User: The target is the ribosomal processing cysteine protease Prp from Bacillota, and the binder is a nanobody.

Target sequence: MIRVEIYRSGDSHKGFEVTGHAGYDDEGRDIVCAAVSILSYTVLNSLEVVAGINSDDIDWSVDEKTGFMKILLQKTCLESNILFKTFETGIKLLLENYSQYISLDYKEV

Starting nanobody: QLQLVESGGGLVQAGGSMRLSCAASRNDGIVLMGWHRQAPGKQRELVAKIAYSLTKYADSVKGRFTISRDNTKNTVYLQMNSLKVEDTAVYYCAALDFVTGRTYWGQGTQVTVSS

Folding the sequences together gives this model.
Amino acid sequence: MIRVEIYRSGDSHKGFEVTGHAGYDDEGRDIVCAAVSILSYTVLNSLEVVAGINSDDIDWSVDEKTGFMKILLQKTCLESNILFKTFETGIKLLLENYSQYISLDYKEV
Amino acid sequence: QLQLVESGGGLVQAGGSMRLSCAASRNDGIVLMGWHRQAPGKQRELVAKIAYSLTKYADSVKGRFTISRDNTKNTVYLQMNSLKVEDTAVYYCAALDFVTGRTYWGQGTQVTVSS
Repeated sequence: MIRVEIYRSGDSHKGFEVTGHAGYDDEGRDIVCAAVSILSYTVLNSLEVVAGINSDDIDWSVDEKTGFMKILLQKTCLESNILFKTFETGIKLLLENYSQYISLDYKEV
Repeated sequence: QLQLVESGGGLVQAGGSMRLSCAASRNDGIVLMGWHRQAPGKQRELVAKIAYSLTKYADSVKGRFTISRDNTKNTVYLQMNSLKVEDTAVYYCAALDFVTGRTYWGQGTQVTVSS
């Protein structure tokens, strides 16, 4: 199961973490894992490329062995909040049909 | 299957420079590449990683090492400057294929820094 945890502070989104694997099946694992991964990395890179946030201000980590990924911003803005809410929306779309393979939770930070 | 071929390792004197290369057999599905190293008797550790335009470095190499990627050649580079004896290790290329969810590793290249 892929576990998604969104970091919030009040109404602001400050980031997220992604852990685990979908466990769908060989072909379906690829679909669910691929969808979460491309959404995650799109948001990660868009913080710099689209929102113009300095890369030194983006705290991100990936453990290639486990597939763990984490993004946390200390300072948020309108653009980063939109990107993280877009991420949340994408995860909710996946939950409509893949809820056995993906969970979504929130953490106040 | 994704294959990674490292090159550029060898012997260098402290204070010198060396450039490692890692050629990937394809680039579709790969958004994260990086370098790890393992010194004798130590655990494998991250050196640098690159995700499209974002880079991240281990604290011990910041300001001395630079990772870059040439997407036209499916190649990632590690430029190592101001080398120290402590940088002696086997250096491994890694790539995350987000389609399979697997991380692929090269066979490693030895870097030896002599005093």

How does this design sit on Prp?

Advisor: The structures and the direction of every binding change are computed, with no measurement to confirm them. Numbering is sequential along each chain, not an antibody scheme.

The nanobody's Val31 and Leu32 in CDR1, Ala51 in CDR2 and Leu96 in CDR3 gather around Tyr41 on a target helix. CDR2 also covers target Leu44 and Glu48 and hydrogen-bonds to the strand carrying Trp60 and Val62. In CDR3, Phe98 lies against the target's helical Ala34, Ser37 and Ile38.

User: What does the L32D/F98Y mutant do?

Advisor: Predicted stability is about the same, so the start remains the running best. Asp32 hydrogen-bonds to target Tyr41 but gives up leucine's contacts with Trp60, Val62 and Glu64, while Tyr98 loses target Ala34. The new bond may offset these losses.

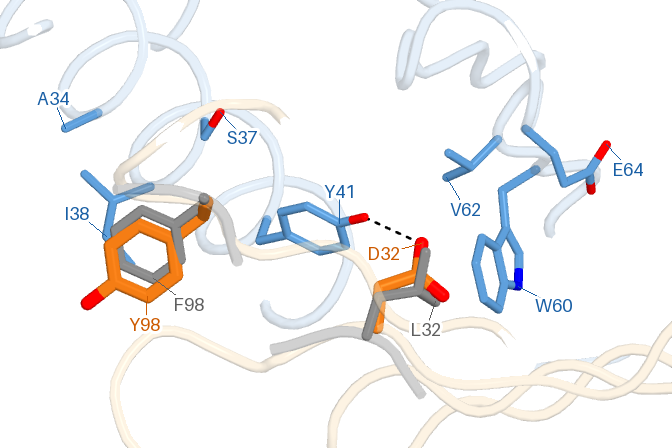
L32D/F98Y is shown with old side chains gray, new ones orange and target residues, including Ile38, Tyr41 and Trp60, blue. The close-ups each come from a single predicted structure, whose polar contacts are dashed; a bond that most other predictions lack is treated as absent in the text.

User: And L54Y, in CDR2?

Advisor: It is predicted to destabilize the complex and is dropped. Leu54 nestles among target Leu44, Glu48, Ser55 and Trp60. Tyrosine cannot be placed reliably, perhaps because its ring is too large for that space.

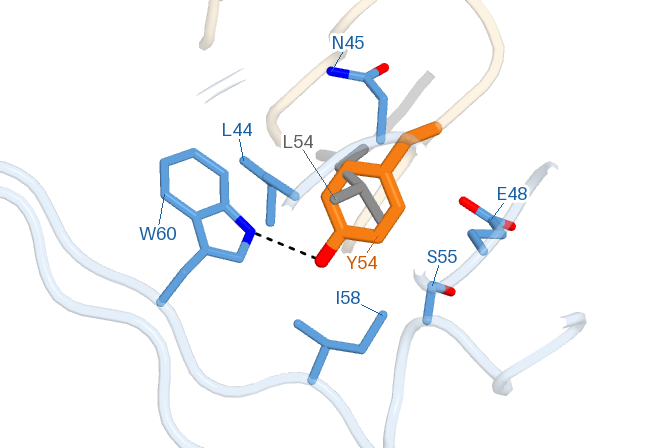
L54Y is shown with target Leu44, Glu48, Ser55 and Trp60.

User: What about T100I, in CDR3?

Advisor: The change is predicted to be neutral and is not kept. Thr100 only grazes target Arg29 and Asp30, and isoleucine finds no lasting partner.

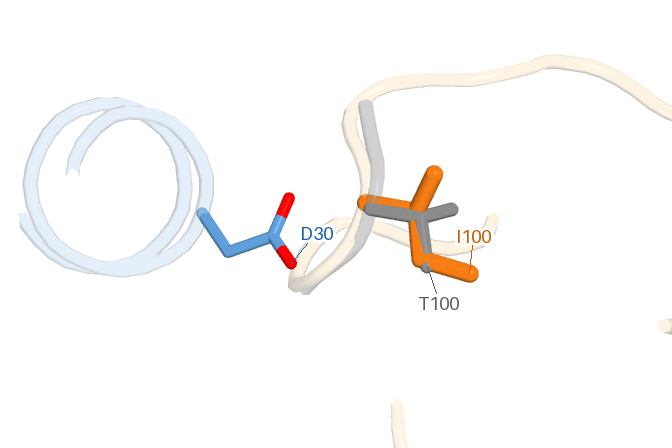
T100I appears beside target Asp30.

User: How does A51I fare?

Advisor: Computed stability hardly moves, so alanine stays. It touches target Tyr41 and Trp60, whereas isoleucine's placement is uncertain, leaving the tolerance unexplained.

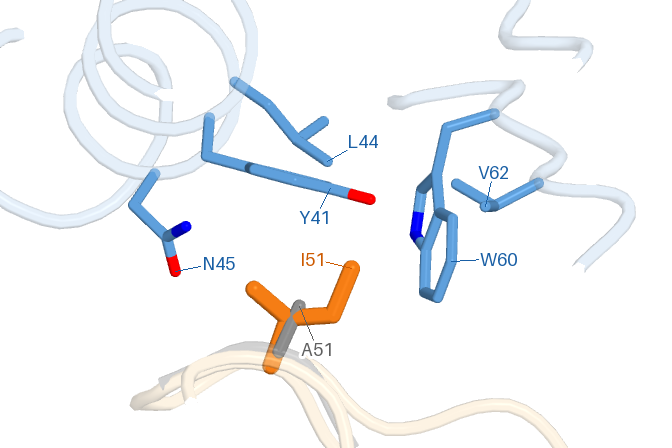
A51I is shown with target Tyr41, Leu44 and Trp60.

User: And K56I, in CDR2?

Advisor: No real shift is predicted, and lysine stays. Isoleucine forfeits a salt bridge to target Asp59 and a hydrogen bond to the Trp60 backbone, but still leans on Trp60. New contacts nearby, such as binder Leu54 with target Ile58, may compensate.

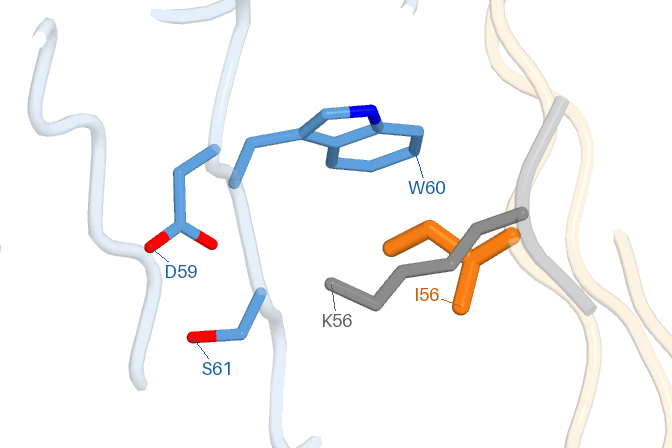
K56I appears with target Asp59, Trp60 and Ser61.

User: What happens with L96F?

Advisor: It is predicted to stabilize the complex and becomes the running best. Both side chains meet target Tyr41. Phenylalanine may fit that ring better in this setting, though the unchanged partner does not establish why.

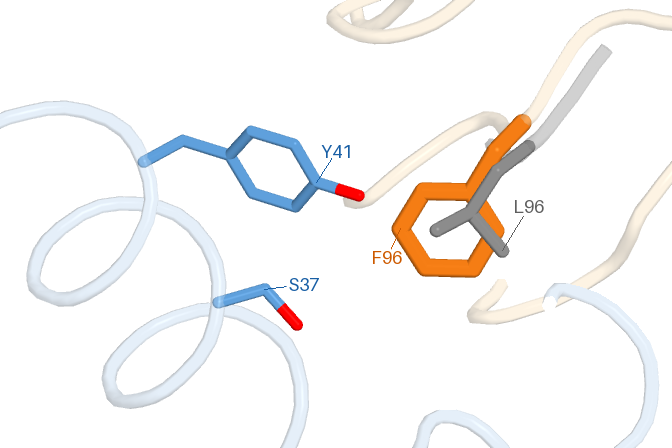
L96F is shown with target Ser37 and Tyr41.

User: With Phe96 in place, what does L54Y do?

Advisor: Strong destabilization of the complex is predicted, so leucine stays. Its contacts with target Leu44, Glu48, Ser55 and Trp60 again give way to a tyrosine with no clear position, suggesting that the site suits a smaller, aliphatic group.

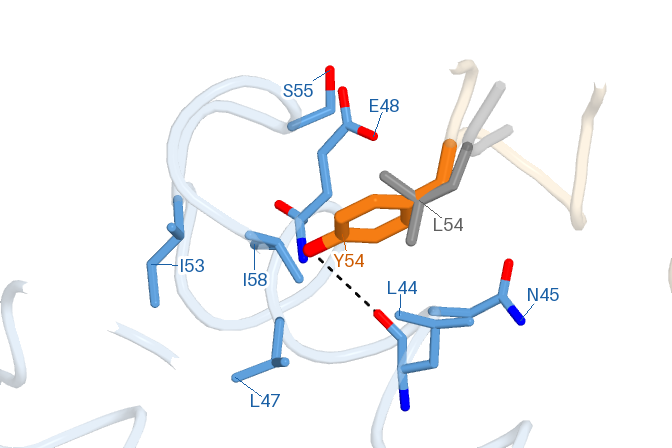
L54Y appears among target Leu44, Glu48, Ser55 and Ile58.

User: And A51P?

Advisor: This change is predicted to stabilize the complex and is carried forward. Proline keeps alanine's contacts with target Tyr41 and Trp60 and also reaches Leu44, so its compact ring plausibly fills a small hydrophobic hollow. Elsewhere, the binder's Leu54 backbone gains a hydrogen bond to target Glu48, while binder Thr103 loses its bond to target Glu64.

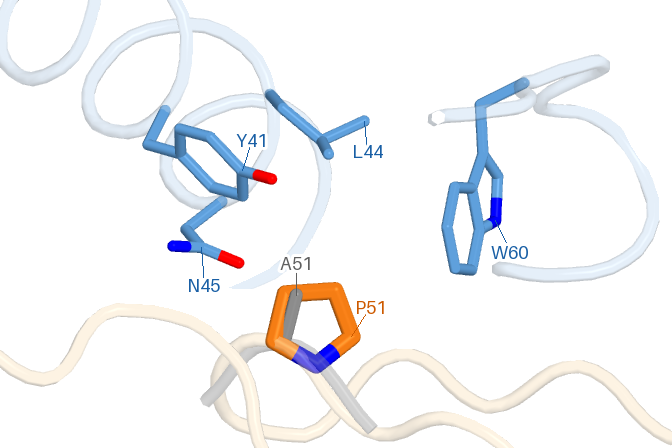
A51P is shown with target Tyr41, Leu44 and Trp60.

User: What about F96Y/G101Q, both in CDR3?

Advisor: Together they are predicted to stabilize the complex, giving a new running best. Tyr96 keeps phenylalanine's contact with target Glu64 but leaves Tyr41. Where Gly101 merely brushed target Glu27, glutamine hydrogen-bonds to the Asp30 backbone. That bond may help, but the effects cannot be separated.

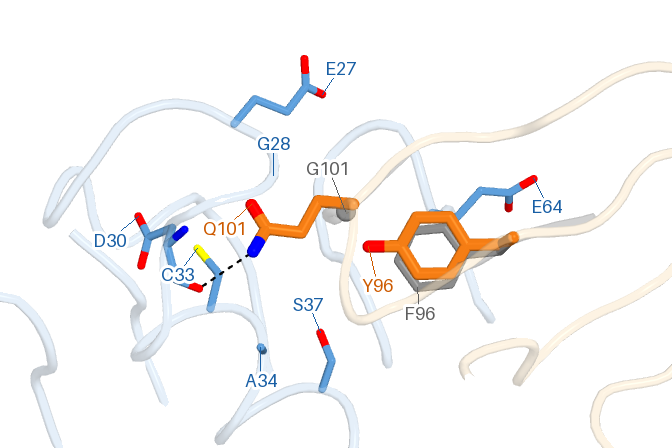
F96Y/G101Q appears with target Glu27, Asp30, Cys33 and Glu64.

User: How does Y96S/D97S compare?

Advisor: The pair is predicted to stabilize the complex, and both serines are kept. Ser96 has only a faint version of tyrosine's contact with target Glu64, and position 97 has no steady partner before or after. Binder Leu32 regains target Tyr41, although Gln101 loses its hydrogen bond. Removing a negative charge near an acidic surface might help, but the contacts offer no clear explanation.

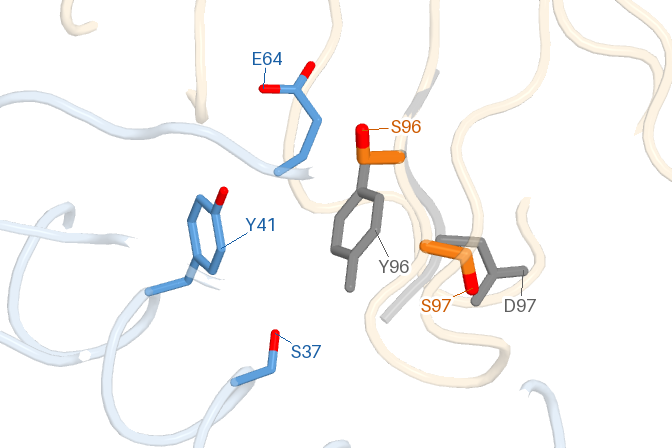
Y96S/D97S is shown with target Ser37, Tyr41 and Glu64.

User: And P51W?

Advisor: It is predicted to destabilize the complex severely, so proline remains. Proline fits against target Tyr41, Leu44 and Trp60, while tryptophan has no dependable placement and probably overfills the hollow.

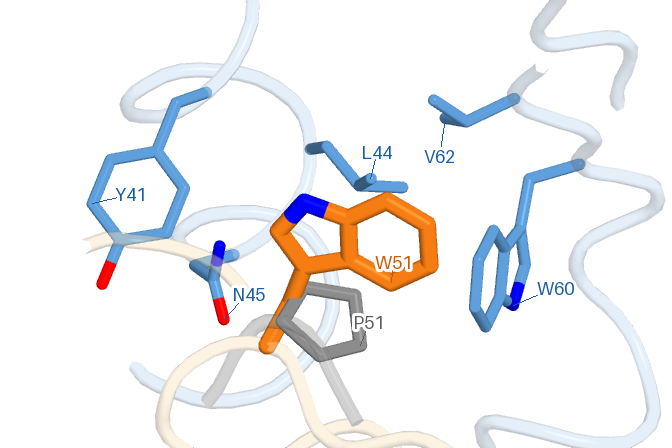
P51W appears among target Tyr41, Leu44 and Trp60.

User: What does K56F/R102A do?

Advisor: This mutant is predicted to destabilize the complex and is set aside. Phe56 still touches target Trp60, but its side chain cannot bond to the backbone there, and Ala102 in CDR3 loses arginine's contact with target Glu27. Since isoleucine was tolerated at 56, the lost bond alone seems an unlikely cause.

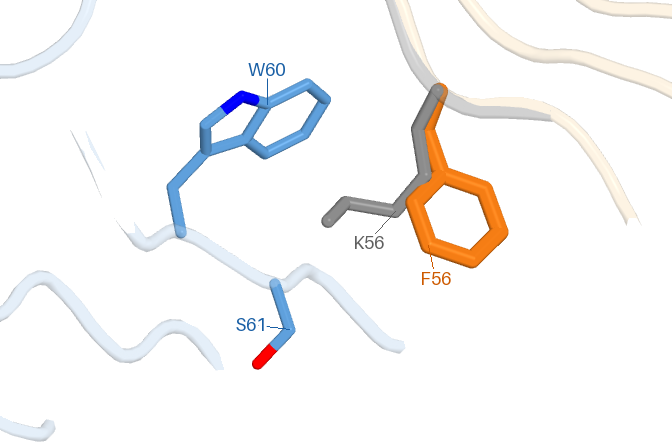
K56F is shown with target Trp60 and Ser61.

User: And V99S, in CDR3?

Advisor: Predicted stability is essentially unchanged, and valine stays. Either side chain only skims target Gly28 and Ala34, so there is probably little to gain or lose.

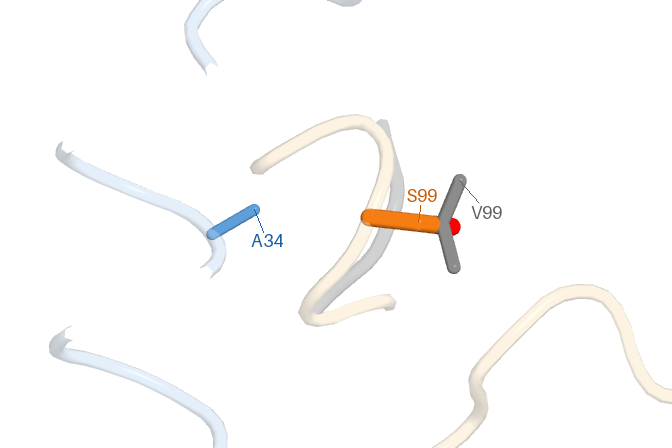
V99S appears beside target Ala34.

User: What about S53K/Q101G?

Advisor: The prediction is a destabilized complex, so neither is kept. In CDR2, Lys53 trades serine's hydrogen bond to target Glu48 for glancing contact with Glu48 and Val49, forming no salt bridge despite its charge. Gly101 loses glutamine's contact with target Cys33. Either loss could matter.

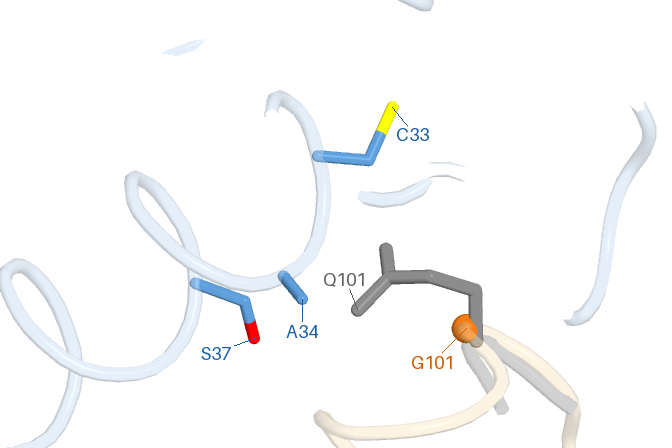
Q101G is shown with target Cys33, Ala34 and Ser37.

User: How does Q101Y/T103R fare?

Advisor: These CDR3 changes are predicted to destabilize the complex greatly and are dropped. Tyr101 adds target His21 and Ser37 to the Cys33 contact, and Arg103 forms a salt bridge with target Glu64, which threonine scarcely reached. The apparently richer contacts do not explain the result.

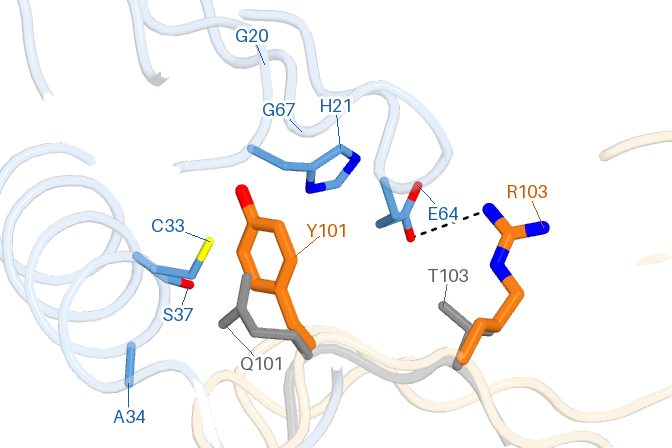
Q101Y/T103R appears with target His21, Cys33, Ser37 and Glu64.

User: And P51H/V99Y?

Advisor: Marked destabilization is predicted, leaving the running best unchanged. His51 keeps target Tyr41 and Leu44 but loses Trp60, and binder Leu32 comes away from Tyr41. Tyr99, like valine, hardly meets the target. Crowding at 51 would fit the tryptophan result, though this mutant does not isolate it.

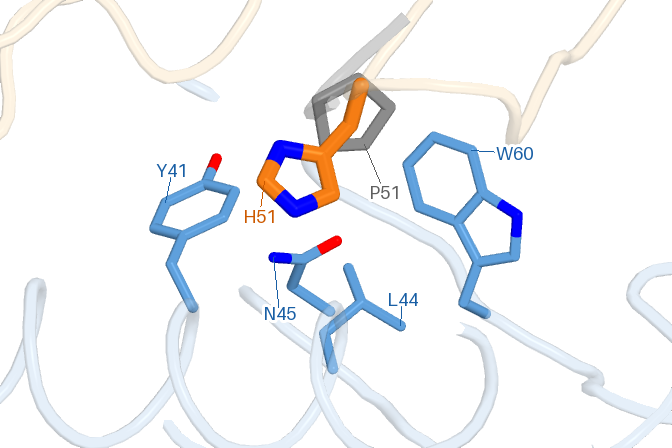
P51H is shown with target Tyr41, Leu44 and Trp60.

User: What does F98L do?

Advisor: It is predicted to destabilize the complex, so phenylalanine stays. Leucine retains target Ala34 and Ile38 and adds Ser37, but a broad aromatic ring may cover this helical surface better.

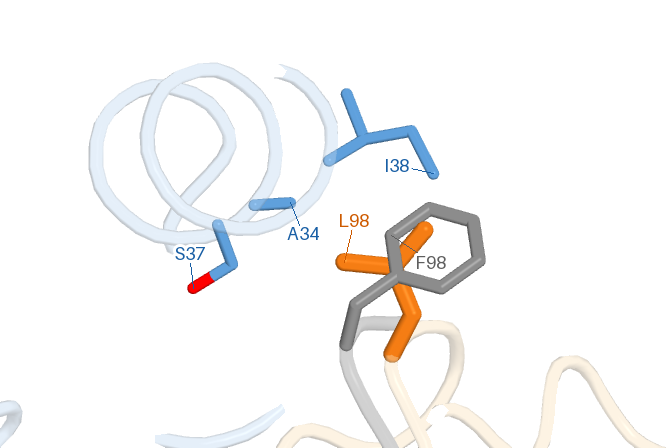
F98L appears with target Ala34, Ser37 and Ile38.

User: Which design is best overall?

Advisor: The one carrying A51P/L96S/D97S/G101Q. Together these changes are predicted to stabilize the complex greatly relative to the start, and the interface is modelled with confidence.

Final sequence: QLQLVESGGGLVQAGGSMRLSCAASRNDGIVLMGWHRQAPGKQRELVAKIPYSLTKYADSVKGRFTISRDNTKNTVYLQMNSLKVEDTAVYYCAASSFVTQRTYWGQGTQVTVSS

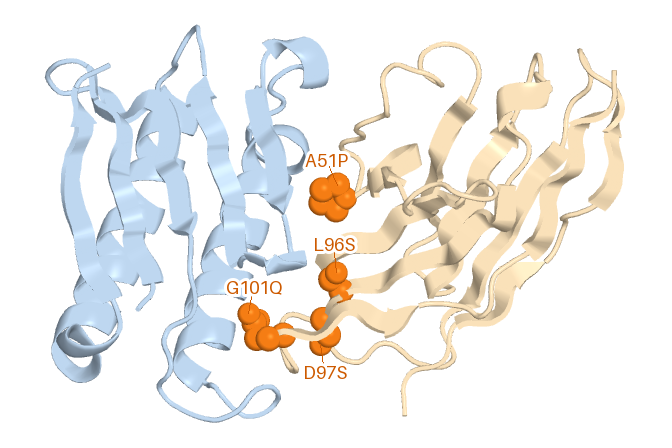
The whole final complex shows the target in pale blue and the binder in pale orange, with side chains that differ from the start as orange spheres.

User: So what does this target want from a binder?

Advisor: The predictions favor snug, nonpolar cover over target Tyr41, Leu44 and Trp60, supplied by the binder's Val31, Leu32, compact Pro51 and aliphatic Leu54. They also favor aromatic Phe98 against target Ala34 and Ile38.

Around that core, the favored binder sets Tyr52 against target Asn45 and Val49, uses small, polar Ser53 to hydrogen-bond to Glu48, and pairs positive Lys49 with Glu64. Its Lys56 bonds to the target strand, though isoleucine is tolerated there, and its long, polar Gln101 and Arg102 reach target Cys33 and Glu27. Support for binder positions 53, 101 and 102, and for the serines at 96 and 97, comes only from paired changes.

The predictions argue against tryptophan at 51, tyrosine at 54 and leucine at 98, and strongly against P51H/V99Y and Q101Y/T103R. They favor side chains that fit the available space, and extra contacts alone are no assurance of a more stable complex.